The binder covered a mostly loop-built surface on a CENP-V/GFA domain-containing protein from Pseudogymnoascus, where aromatic and aliphatic side chains lay among charged and polar ones. Every structure and binding effect described here comes from prediction rather than measurement.

Target: MSTPSKVAGGCLCGAVRYEVNFKPDHDFKSNAFICLCTQCRKQSGALAMHFFNVTLPSFTWISPTPSALTNYEIIPGNHRHFCRTCGSFIAWQGDSNLSPDGEAQLEVCAGTLDEEFLVGRKDGDGEVVGGTGFGEVLCHPEGNIGWAQNEVGKVTAGLCGTRYKYGTDAGIKC

Starting binder, 75 residues: MDFDKMTEEEIEAVIEEMLEESEDDLKKMQKFLKELEILLQLSDSGHPNFSPEFRAYVMAVREEVMARFKAKKAQ

Here is the predicted structure of the unmutated complex.
Amino acid sequence: MSTPSKVAGGCLCGAVRYEVNFKPDHDFKSNAFICLCTQCRKQSGALAMHFFNVTLPSFTWISPTPSALTNYEIIPGNHRHFCRTCGSFIAWQGDSNLSPDGEAQLEVCAGTLDEEFLVGRKDGDGEVVGGTGFGEVLCHPEGNIGWAQNEVGKVTAGLCGTRYKYGTDAGIKC
Amino acid sequence: MDFDKMTEEEIEAVIEEMLEESEDDLKKMQKFLKELEILLQLSDSGHPNFSPEFRAYVMAVREEVMARFKAKKAQ
């Protein structure tokens, strides 16, 4: 399965945009994460938040008008980046959340990817052209699912991934 | 840690132990901060139903450890 070197996305209204340039050695499986925690649910309105994780140097905000890019810190030092114009949750970043190599990390909300990168590009008639996108690569089915104690029965049980009771770094597998 | 199976007193004892263990170790501070954040999320969800005093204690410890983490990382 081919992997992307670059993807792009943004908020619903277009005011906040980003670009990701993946390192050649980026591990897509270990960087695929689904969060079932209450904070992600309240912010997104969805029962599960699909993230793909990148180091901060791989990620670039490409909107030159940052007044729409806003940050909410329900826990100080844990940044929930969203668009204040349309409400889209874009990315999560924790000040103490470092890669094994000590680099700052960002968890990007996969649902904010432009369609061509997620499921492939559609033509004017709605037919998918240019392949199937990278959704299965970025939200890798062998990735991890955190806060599994918050499962909504069979509604979330079908999601693929290794379940952890809390965050994956707590190490409590289900 | 599986906090659902612990009392506030048991958790406080573990917190004090982890404060000492993480005093000057960046990786241990990271792990400790993640455990404290889990406790804050559990407290806010009401399951377990931790006292407001306990939540305030956890937040205060977390803020101290975050300050230590940032200072150590800047070295």

The binder's second helix laid I38, Q41 and L42 against target W147, and its third ran past target I75, P76, D95 and L98. In its N-terminal loop, D2 and D4 paired with target K165. This design served as the first lead.

The first variant combined K34L in helix 2 with K70N in helix 3, and was predicted to hold the target more weakly. K34 had rested against target D169, and K70 had formed a salt bridge with target D95. Neither replacement kept a steady contact. Removing positive charges beside acidic residues was a plausible cost, though the two swaps could not be judged separately.

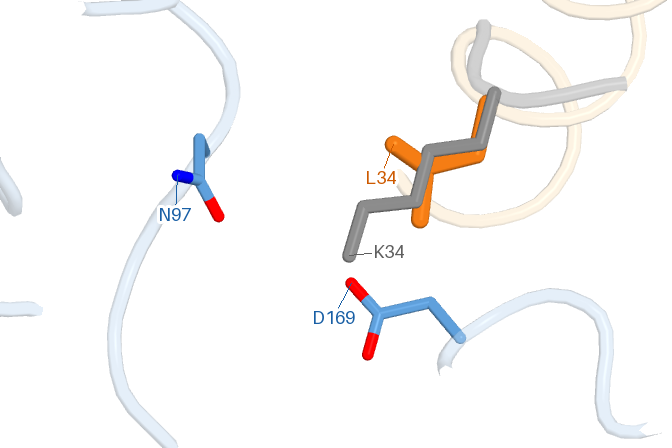
K34L near target N97 and D169, with the old side chain gray, the new one orange and target residues blue. Only one of the repeated predictions is pictured each time, with dashes for its possible hydrogen bonds; a bond that most other predictions lack is treated as absent in the text.

With D4T in the N-terminal loop, the binder was expected to bind much as before. Threonine gave up the salt bridge to target K165 and only grazed that region. New hydrogen bonds, from binder D2 to target Y166 and binder D44 to target Q39, may have compensated.

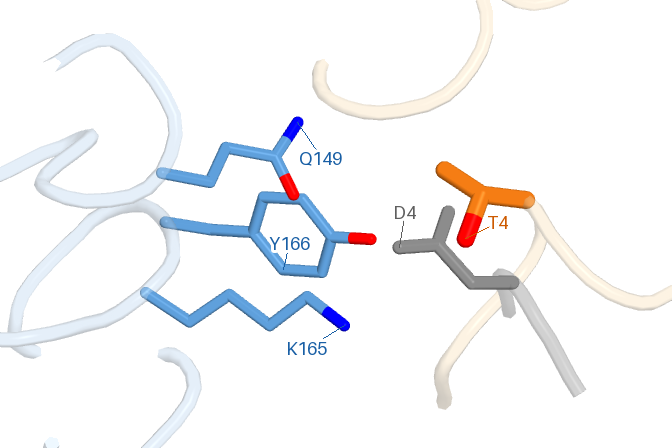
D4T with target Q149, K165 and Y166.

R62Y, in helix 3, performed better than the current lead in the predictions. Arginine had lain against target I75 and hydrogen-bonded to the backbone of P76. Tyrosine kept both interactions, packed against P76 as well, and hydrogen-bonded to target N78. Its flat ring probably suited this nonpolar patch better than a flexible, charged chain. Binder L40 also met I75, but had done so in the earlier variants without evident benefit. R62Y was carried forward.

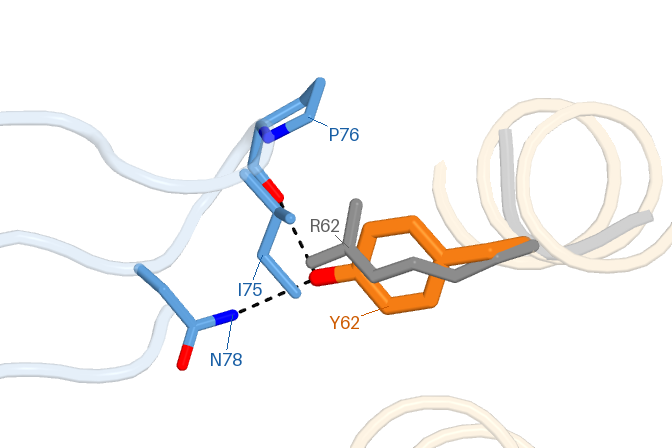
R62Y beside target I75, P76 and N78.

Swapping in D4Q left the predicted hold on the target about the same. Glutamine traded the K165 salt bridge for hydrogen bonds to target Q149 and Y166, plus packing against Y166, while binder F3 lost its backbone hydrogen bond to that tyrosine. The charge at position 4 again seemed replaceable.

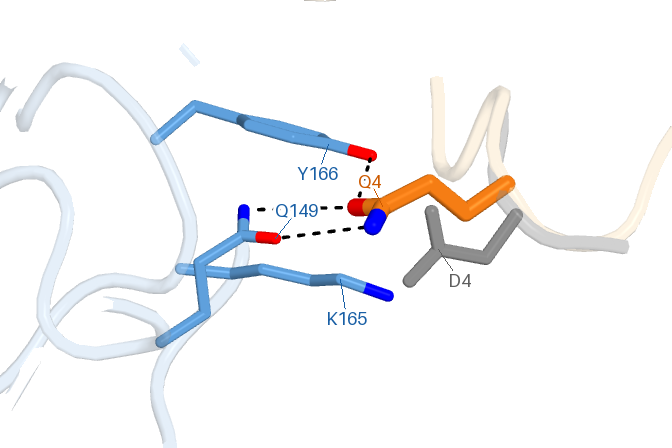
D4Q with target Q149, K165 and Y166.

Carrying Q41H in helix 2, the binder was modelled to bind about as readily as the lead. Histidine preserved glutamine's packing against target C37, Q39 and W147, but hydrogen-bonded to Q39 instead of the T38 backbone. Binder S45 picked up a bond to T38, and Y62 lost its packing on P76. The exchanges apparently balanced, and the swap was set aside.

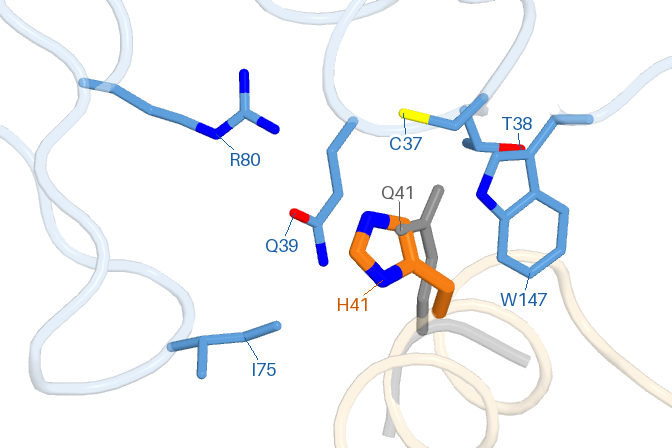
Q41H among target C37, T38, Q39 and W147.

The D2P and D4N variant was computed to perform worse than the current lead. Both aspartates had formed salt bridges with target K165. Proline only brushed target Y166 and I172, asparagine hydrogen-bonded to Y166, and binder E37 lost its bond to target N78. Unlike the single swaps at position 4, this pair left neither acid for the lysine, a likely reason for the decline.

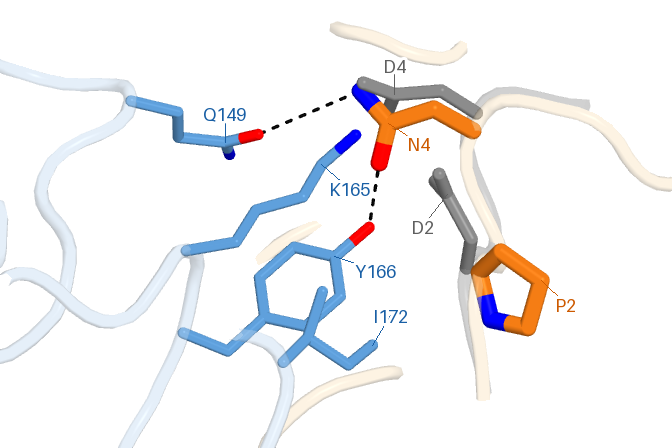
D2P and D4N near target Q149, K165, Y166 and I172.

E23K, in helix 1, made no appreciable difference to the predicted grip. Neither glutamate nor lysine had a steady contact with the target, so even a charge reversal had little to act on.

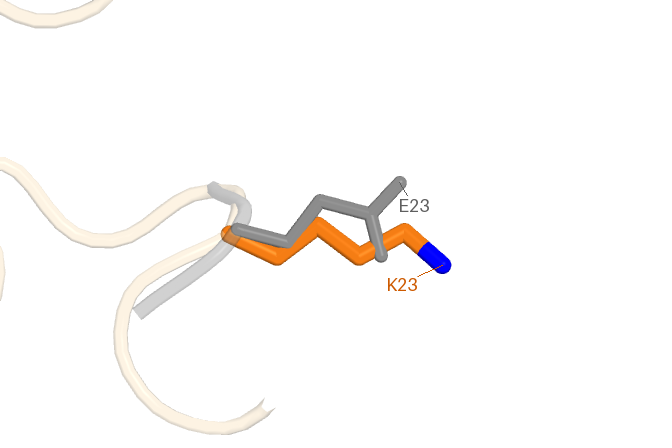
E23K, with no target residue close enough to be drawn.

With K34R, predicted binding stayed about where it was. In the current lead, K34 both touched target D169 and formed a salt bridge with it. Arginine did the same, as one might expect of another long, positive side chain. An added hydrogen bond from binder Q30 to the backbone of target L98 brought no clear benefit.

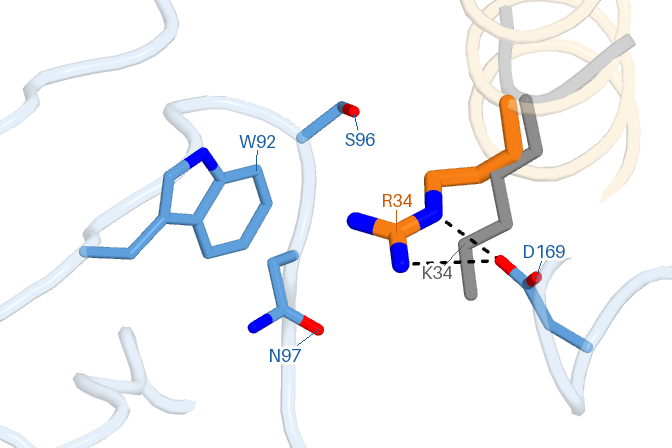
K34R with target W92, S96, N97 and D169.

The Q41Y variant was predicted to perform on par with the lead. Tyrosine kept the packing against target C37, Q39 and W147 and reached I75 too, but lacked glutamine's hydrogen bond to the T38 backbone. Extra nonpolar contact may simply have offset the lost bond.

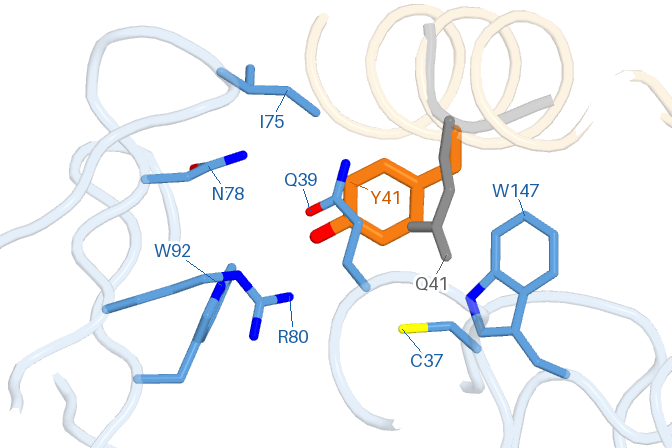
Q41Y among target C37, Q39, I75 and W147.

Given E63V in helix 3, the binder was expected to hold the target about equally tightly. Glutamate had only skimmed target P76, and valine did no more. At this edge of the interface, the charge seemed to matter little.

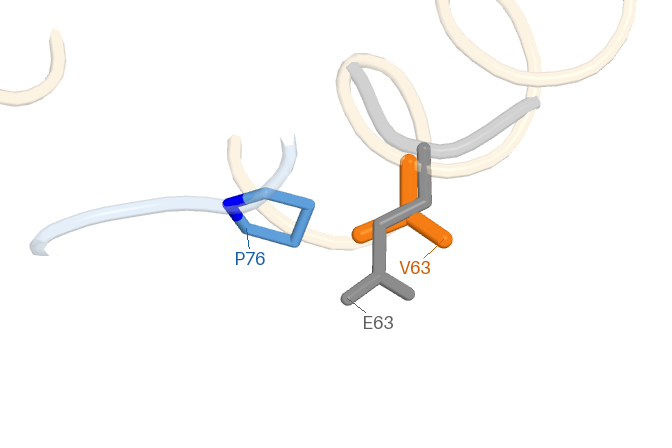
E63V near target P76.

Pairing K34R with L40F, both in helix 2, left computed binding much as before. Arginine retained the salt bridge to target D169 while its packing shifted to S96 and N97. Phenylalanine lay against target I75, as leucine had. Binder D4, Q30 and E37 also gained contacts, so a busier interface was not necessarily a better one.

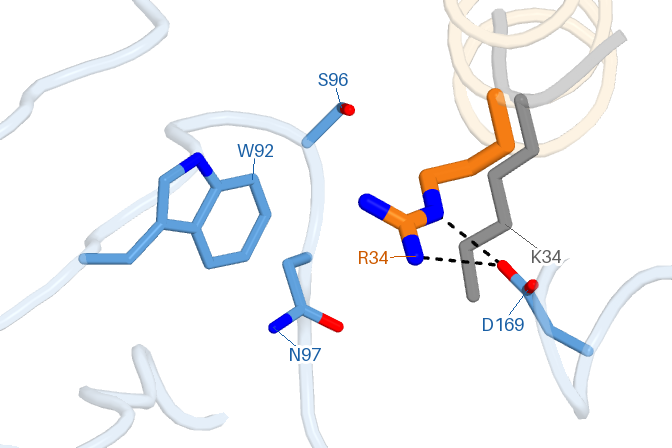
K34R in the paired variant, with target W92, S96, N97 and D169.

E63L performed about as well as the current lead in the modelling. Leucine packed against target P76, which glutamate had scarcely reached, and binder Q30 bonded to the backbone of target L98. These added contacts did not explain the unchanged outcome.

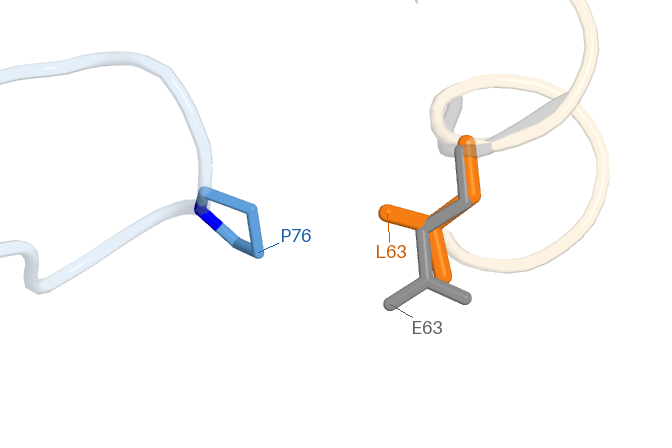
E63L beside target P76.

With D2S and D4Y together, the target was predicted to be held far more weakly. Both salt bridges to target K165 disappeared. Serine offered it a hydrogen bond instead, and tyrosine made only glancing contact with target Y166. That residue also lost its hydrogen bond to the backbone of binder F3 and its packing with binder L42. Removing both acids had again accompanied a decline, perhaps deepened here by the disruption around Y166.

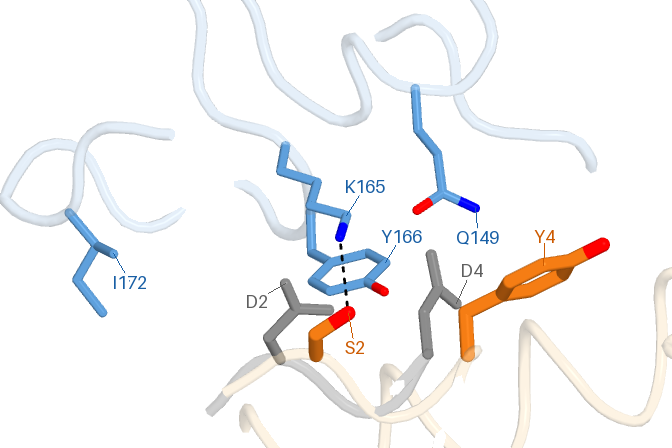
D2S and D4Y near target Q149, K165, Y166 and I172.

Bearing K34M, the binder was expected to bind about as readily as before. Methionine lost the salt bridge to target D169 and only grazed nearby residues, including T168 and I172. The bridge therefore looked dispensable. This cast suspicion on K70N in the first variant, although leucine is not methionine and the lead had since changed.

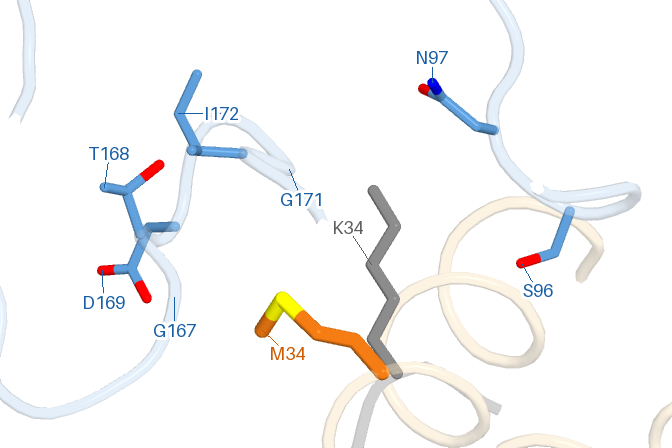
K34M near target G167, T168, D169, G171 and I172.

The variant joining Q41H and S45D in helix 2 was predicted to outperform the current lead. Histidine kept the packing against target C37, Q39 and W147 and hydrogen-bonded to T38, whose backbone glutamine had bonded. Serine had hardly reached T38, whereas aspartate packed against it and formed a hydrogen bond, a natural role for a carboxylate beside a threonine. Since Q41H alone had been neutral, S45D appeared to make the difference, though it may have needed the histidine. Both swaps were kept.

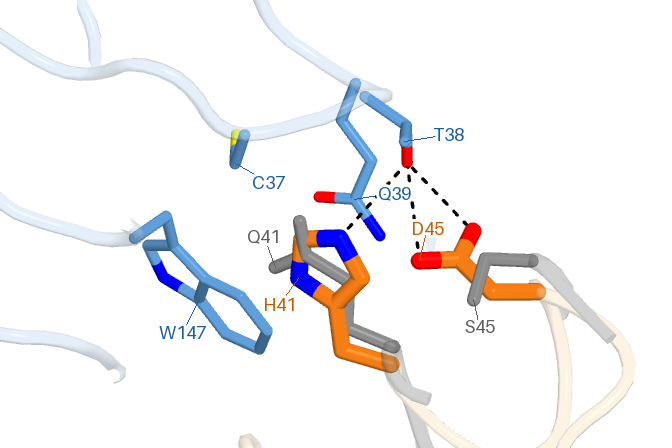
Q41H and S45D with target C37, T38, Q39 and W147.

The best design overall thus carried Q41H, S45D and R62Y. It was predicted to bind better than the start, with a confidently modelled interface.

Final binder: MDFDKMTEEEIEAVIEEMLEESEDDLKKMQKFLKELEILLHLSDDGHPNFSPEFRAYVMAVYEEVMARFKAKKAQ

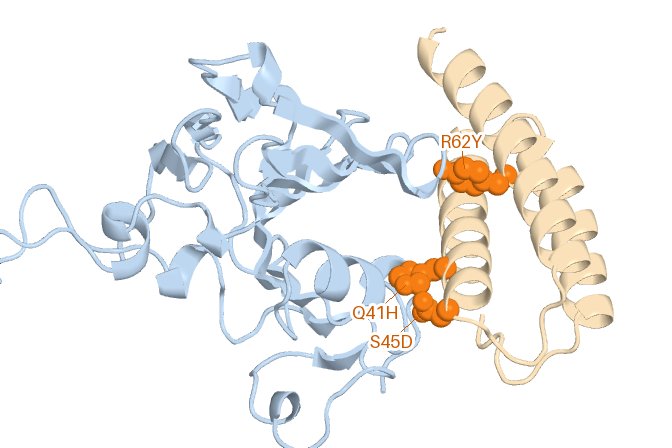
The final complex, with the target pale blue, the binder pale orange and the side chains that differ from the start shown as orange spheres.

Taken together, the predictions favored tyrosine at binder position 62, against target I75 and P76, and aspartate at 45 with histidine at 41, both bonding to target T38. Nonpolar I38 and L42 covered target W147 and Y166, while M59, M66 and F69 lined the contact along helix 3, though none of these was varied.

The predictions also favored keeping an acid near target K165, with D2 sufficing when position 4 was threonine or glutamine, and more tentatively keeping K70 opposite target D95. Position 34 tolerated arginine or methionine, and extra nonpolar bulk at 40, 41 or 63 brought no clear gain. The changes to avoid were replacing both N-terminal aspartates with uncharged residues, or stripping the lysines from 34 and 70 together.